Side-chain replacements in a nanobody against a RelE/ParE family toxin

The target is a type II toxin-antitoxin system RelE/ParE family toxin from Streptomycetaceae.

Target sequence: MSRYRITYSHRAETGLASLAPGVRTQVESQIARSVGNDPYGHGSAPVGKDKDLRDATIGRFVIIRYKITSNALVVTVLRAVAPW

Starting nanobody, numbered sequentially along the chain: QVQLQESGGGLVQAGGSLRLSCAASGNFDDIILMGWYRQAPGKERELVASIFSDGFANYADSVKGRFTISRDNAKNTVYLQMNSLKPEDTAVYYCAAIDIDSVSGLGVGESDWTYWGQGTQVTVSS

Here is the predicted structure of the unmutated complex.
């Protein structure tokens, strides 16, 4: 059980649907273990001036953009993109 | 919109070093990936190095250990440090970027590069 509950926006789910089902499962599992336990961690970077809006690379090839709602212990994945 | 401007190209002897810069202007926050392509005469354009907005970098096998890509978010600039240059590295080097909003969310290839610079020539003499 991760410290933060992970939720996915419609656009993020659309992005993940582009992955093979086994790969998608691995990506979602990695998000839960990494971002879900340390969403501000060194493997992520803030977007602009918003420390709670972050980018992180998952599995060397997927980048996610997510929003942290720390008072609710929720991470919302807004986008998931695999550029190549 | 984002504009990309390369600099730092030139003529250098084999074994030497060059540092390319790619300055981005405009809405940089939406750029999730920047990279360097190169195209030698008579060859297809190839991705040399790329860097995600979180700093994770990737390299073509032909340049691993010799080239380093980095980014300075305060300056909206991406760099390509090229060491131990070989005549085979001679090419026009193009900076390119992918906007998060330009990707369909289906996971796409090289054709999704949204912005391109004009290119800078690198010539490595033997």
């Amino acid at each position: 059980m991760s410290r933060y509950r992970i939720t996915y926006s419609h656009r993020a789910e659309t992005g993940l649907a582009s992955l093979a089902p086994g790969v998608r499962t691995q990506v979602e599992s990695q998000i839960a273990r990494s971002v879900g336990n340390d969403p501000y961690g060194h493997g992520s970077a803030p977007v602009g001036k918003d420390k709670d809006l972050r980018d992180a690379t998952i599995g060397r090839f997927v980048i996610i953009r997510y929003k942290i709602t720390s008072n609710a212990l929720v991470v919302t994945v807004l986008r998931a993109v695999a550029p190549w | 919109q984002v504009q990309l401007q390369e600099s730092g190209g030139g003529l250098v002897q084999a074994g030497g070093s060059l540092r390319l810069s790619c300055a981005a202007s405009g809405n940089f926050d939406d750029i999730i990936l920047m990279g360097w392509y190169r195209q030698a005469p008579g060859k297809e354009r190839e991705l040399v190095a790329s860097i995600f907005s979180d700093g994770f970098a990737n390299y073509a096998d032909s340049v691993k250990g010799r080239f380093t890509i980095s980014r300075d978010n305060a300056k909206n600039t991406v760099y390509l440090q090229m060491n131990s240059l070989k005549p085979e590295d001679t090419a026009v080097y193009y900076c390119a970027a992918i906007d998060i909003d330009s990707v369909s969310g289906l996971g796409v290839g090289e054709s999704d590069w949204t912005y391109w610079g004009q290119g800078t020539q690198v010539t490595v003499s033997s």

Every structure and outcome here is a computed prediction about the binding interface, and none is measured.

Variant 1. D29I with G109E leaves predicted affinity about the same. In CDR1, isoleucine keeps both the contact with target V47 and the hydrogen bond to target R65. That bond uses the binder's backbone, so it can survive a change of side chain. Position 109 in CDR3 makes no lasting contact as either residue. The starting design remains the current lead.

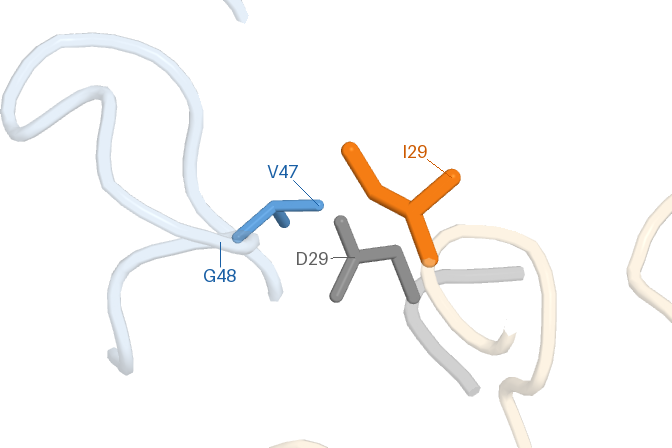
D29I near target V47 and G48, with the old side chain gray, the new one orange and target residues blue, as in all close-ups. In every panel, a dashed line is a polar contact in that particular model; the text goes by what most predictions agree on, which may be fewer bonds.

Variant 2. I100F and L106F, both in CDR3, bring no clear change in predicted binding. F100 preserves the isoleucine's contacts with target R65 and R79, including the backbone hydrogen bond to R79, and also reaches V81. F106 gives up the leucine's contact with target S18 and only grazes A82. Neither replacement is kept.

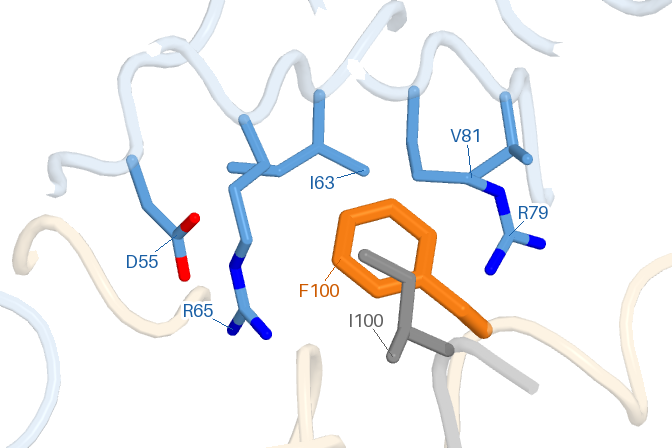
I100F among target D55, I63, R65, R79 and V81.

Variant 3. D54Q with L106S gives a predicted loss. Binder D54 in CDR2 lies against target A56 and T57 and makes two hydrogen bonds to T57, one of them to its backbone, while binder L106 touches target S18. A longer glutamine could upset those bonds, and serine removes hydrophobic surface, but the variant cannot be placed reliably enough to tell which matters.

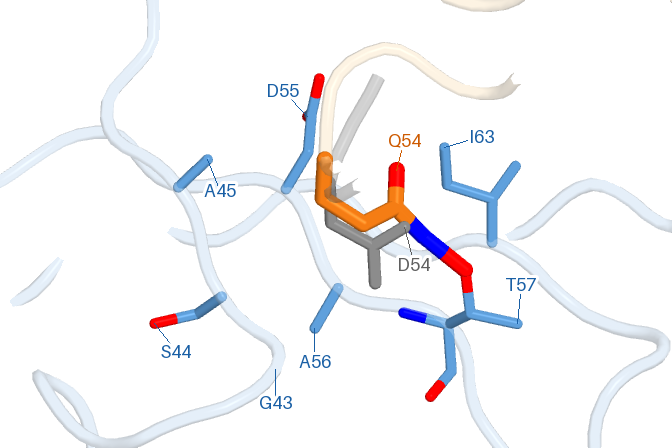
D54Q near target D55, A56, T57 and I63.

Variant 4. With L106F alone, predicted affinity holds level. The ring keeps the contact with target S18 and extends to L19, and binder F52 picks up target W84. The extra contact brings no evident benefit in this setting, so the current lead stands.

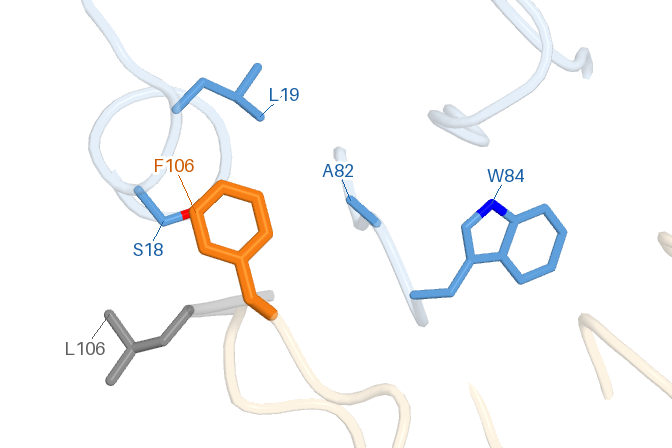
L106F near target S18, L19, A82 and W84, with the old binder laid onto the new pose.

Variant 5. Predicted binding is weaker with S53K and G109H. Binder S53 in CDR2 touches target D55 and hydrogen-bonds to it, whereas G109 has no regular partner. Lysine complements aspartate in charge, but it may be too long for a place that serine already reaches. The modelled pose is uncertain, and the histidine could also be responsible.

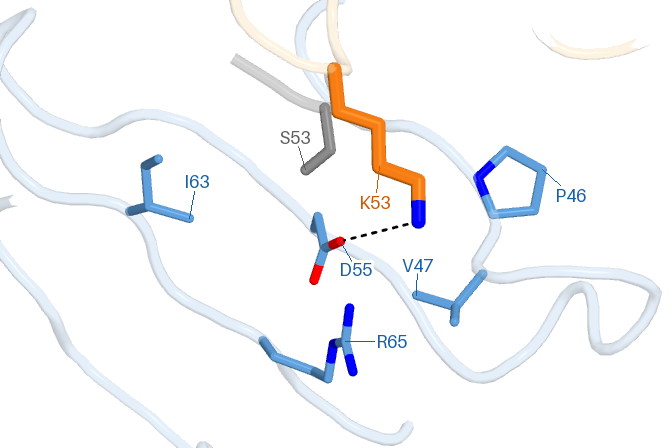
S53K near target V47, D55, I63 and R65.

Variant 6. D54H on its own is expected to reduce affinity. No dependable pose emerges to show what becomes of the aspartate's hydrogen bonds to target T57. Since this is the only replacement, the loss belongs to position 54, and a reasonable inference is that a bulky ring fits poorly where a short polar group meets the target strand.

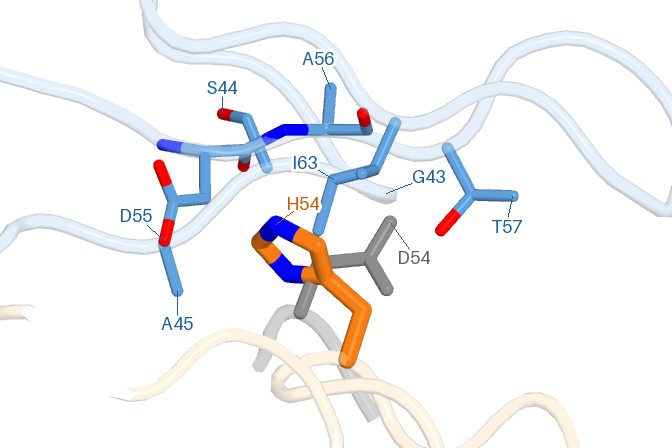
D54H beside target A45, D55, A56, T57 and I63.

Variant 7. Predicted affinity falls with D29G and I32L in CDR1. In the current lead, D29 meets target V47 and R65, and I32 rests on the hydrophobic pair I63 and V81. Glycine may loosen the loop, and leucine's different branching may fit that pair less well. Without a trustworthy pose, both ideas remain guesses.

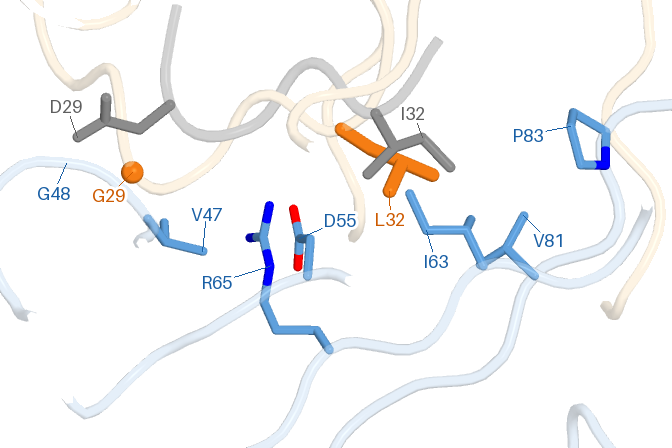
I32L and D29G near target V47, I63, R65 and V81.

Variant 8. S104L and G105R together produce a predicted loss. Binder S104 has no persistent contact and G105 only brushes target S18, so lost contacts hardly explain it, and the new pose is unresolved. Two large side chains might crowd this stretch of CDR3 or restrict its shape.

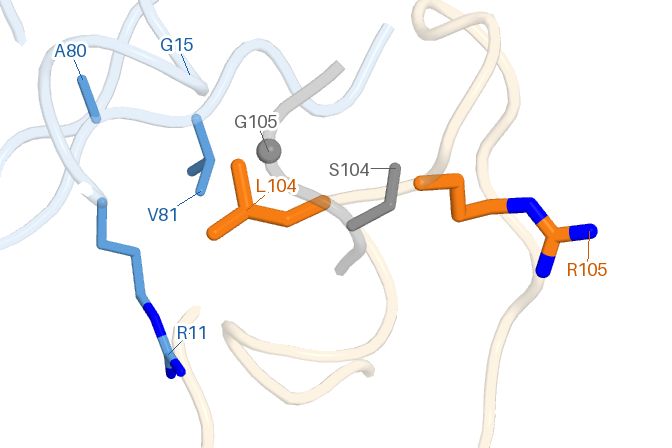
S104L and G105R near target R11, G15, A80 and V81.

Variant 9. D101E is expected to enhance affinity. The aspartate in CDR3 forms a salt bridge with target R79, and the glutamate keeps it while adding another with R11 on a target helix. One extra methylene apparently lets the same negative charge reach both arginines. This variant becomes the current lead.

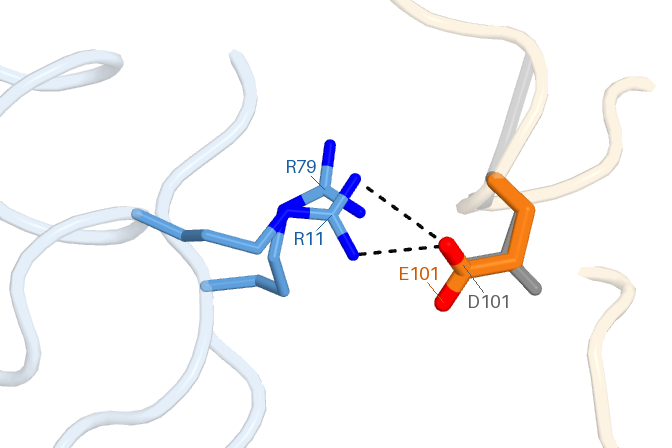
D101E with target R11 and R79.

Variant 10. Predicted affinity falls sharply with S50Y and V108G. Binder S50 in CDR2 touches target W84, and V108 in CDR3 covers both P83 and W84. Tyrosine may crowd the tryptophan while glycine takes away its hydrophobic cover. No credible pose is available to separate these possibilities, and D101E remains the only replacement carried forward.

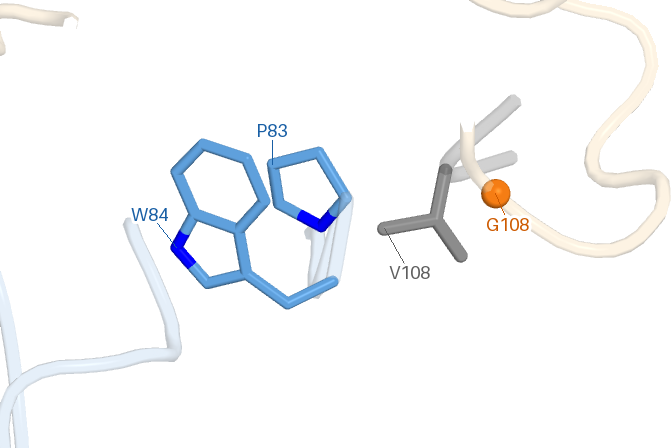
V108G near target P83 and W84, with the variant laid onto the earlier design's pose.

Variant 11. D54T with G107R gives a predicted gain. T54 retains one hydrogen bond to target T57 and lies against D55 and A56. Threonine is still short and polar, and it removes a negative charge next to target D55, which may help. In CDR3, R107 hydrogen-bonds to the backbone of target W84, where glycine had no stable contact. Either replacement could account for the gain, and both enter the current lead.

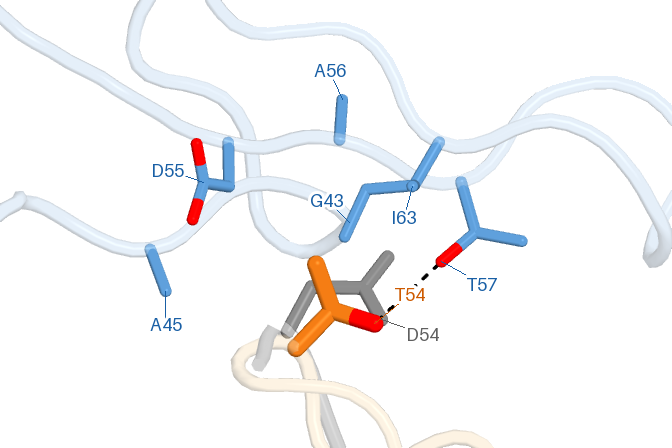
D54T beside target D55, A56, T57 and I63.

Variant 12. F56S and R107P make little difference to predicted binding. In CDR2, the phenylalanine's contacts with target T57 and R60 shrink to a faint touch on T57. Proline trades the arginine's hydrogen bond for direct contact with target W84, and neighbouring binder L106 loses several interactions, including a backbone bond to target A82. The contacts do not explain the even result, and the pair is dropped.

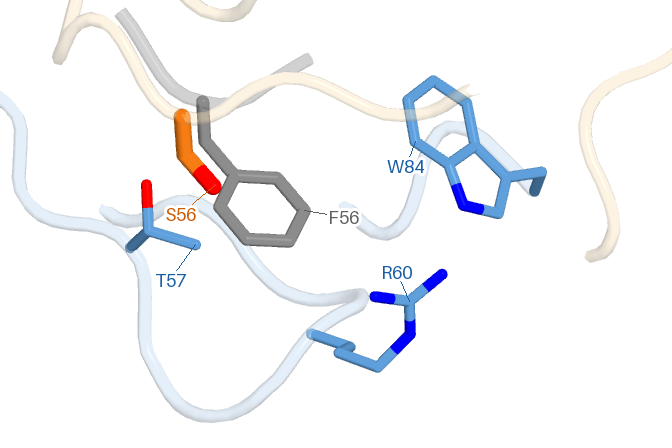
F56S near target T57, R60 and W84.

Variant 13. V108W yields neither a predicted gain nor a loss. Valine touches target P83, whereas tryptophan spreads over V81, A82 and P83 and makes a backbone-to-backbone hydrogen bond with W84. Meanwhile binder I32, L33 and N58 lose contacts with target V81, P83 and W84, respectively. The large ring seems to take over surface that was already covered, and valine stays.

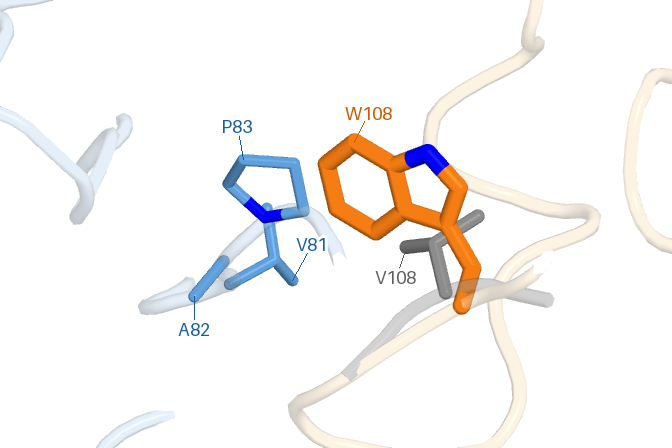
V108W with target V81, A82 and P83.

Variant 14. Predicted binding is stronger with L106F and R107I. In the current lead, L106 now sits among target G15, L19, A80, V81 and A82, with a backbone bond to A82. Phenylalanine keeps all of this and adds L16 and V62, plausibly filling the hydrophobic site better. I107 exchanges the arginine's hydrogen bond for nonpolar contact with target W84. Because L106F was neutral earlier, the gain may depend on the loop's new seating, on the isoleucine, or on both. The pair joins the current lead.

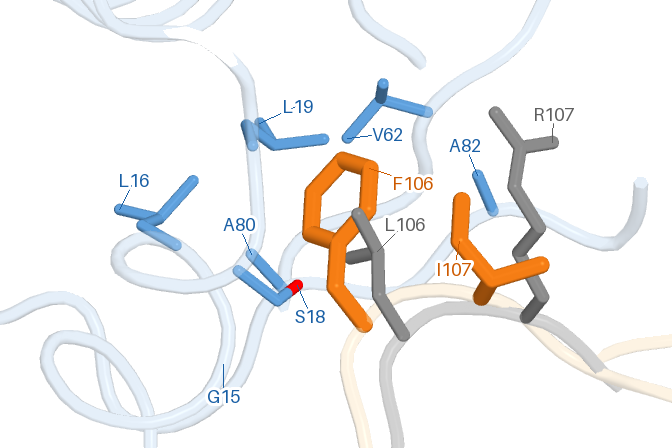
L106F and R107I near target G15, L16, L19, V62, A80 and A82.

Variant 15. With S53T and F56L, predicted affinity rises. T53 keeps the hydrogen bond to target D55 and adds close contact with it. L56 meets target I63 in place of the phenylalanine's T57 and R60, and binder T54 now reaches I63 too, suggesting a snugger CDR2. Elsewhere, the backbones of binder I31 and V103 gain hydrogen bonds to target R65 and R11, respectively, while binder D30 loses its salt bridge to R65. Both replacements pass into the current lead, with their separate effects unknown.

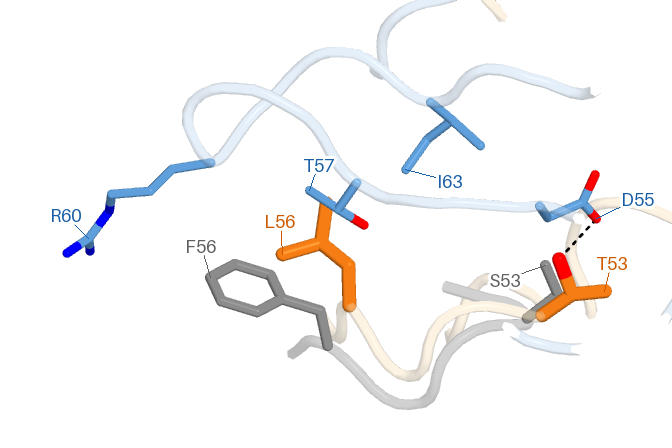
F56L and S53T near target D55, T57, R60 and I63.

Variant 16. T54G with I107M causes a large predicted loss. Glycine gives up the hydrogen bond to target T57 and the contacts with D55, A56 and I63, only skimming G43 and A45. Methionine touches target A82 instead of W84, and binder framework residue L47 also loses W84. Weakening two separate parts of the interface probably explains the size of the drop, though the blame cannot be divided.

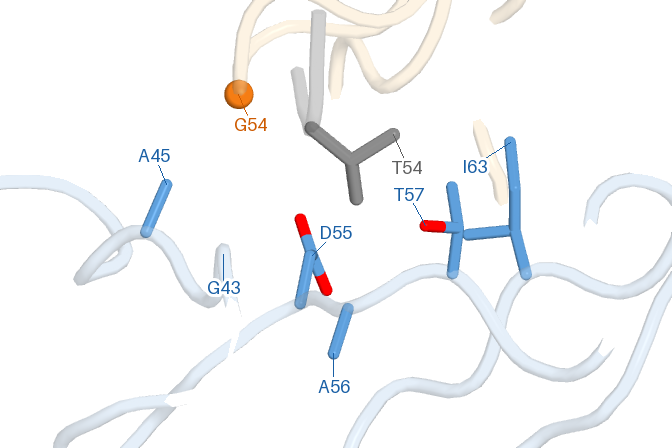
T54G near target G43, A45, D55, A56, T57 and I63.

The best design overall is variant 15, which carries S53T, D54T, F56L, D101E, L106F and G107I relative to the start. Its predicted binding is far stronger than the starting nanobody's, and its interface is modelled with confidence.

Final sequence: QVQLQESGGGLVQAGGSLRLSCAASGNFDDIILMGWYRQAPGKERELVASIFTTGLANYADSVKGRFTISRDNAKNTVYLQMNSLKPEDTAVYYCAAIDIESVSGFIVGESDWTYWGQGTQVTVSS

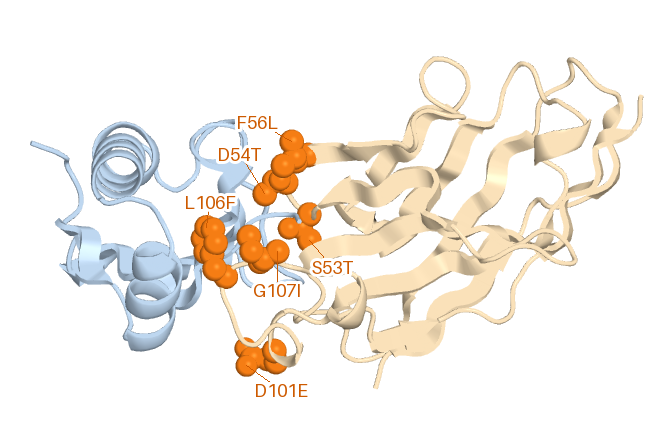
The final complex, with the target pale blue, the binder pale orange and side chains that differ from the start as orange spheres.

Against the target strand from D55 to T57, the predictions favor short, hydrogen-bonding side chains at binder positions 53 and 54, with threonine at both in the best design. Binder I32, F52 and L56 supply nearby hydrophobic contact with target I63. At binder position 101 they favor glutamate, which can reach target R11 and R79, although only the R11 salt bridge persists in the final model. Binder D29, I31, I100 and V103 engage the target's arginines through backbone hydrogen bonds.

Around the target's C-terminal end, the predictions favor hydrophobic cover. Binder F106 sits between the helix bearing target G15 and L19 and the segment from A80 to A82, while binder L47, I107, V108 and W113 gather around target W84. More bulk is not enough in itself, since tryptophan at 108 brings no predicted gain.

The clearest thing to avoid is histidine at binder position 54. Glutamine or glycine there, lysine at 53, tyrosine at 50, glycine at 108, large residues at 104 and 105, and D29G with I32L also warrant caution, though each predicted loss comes from a pair of replacements.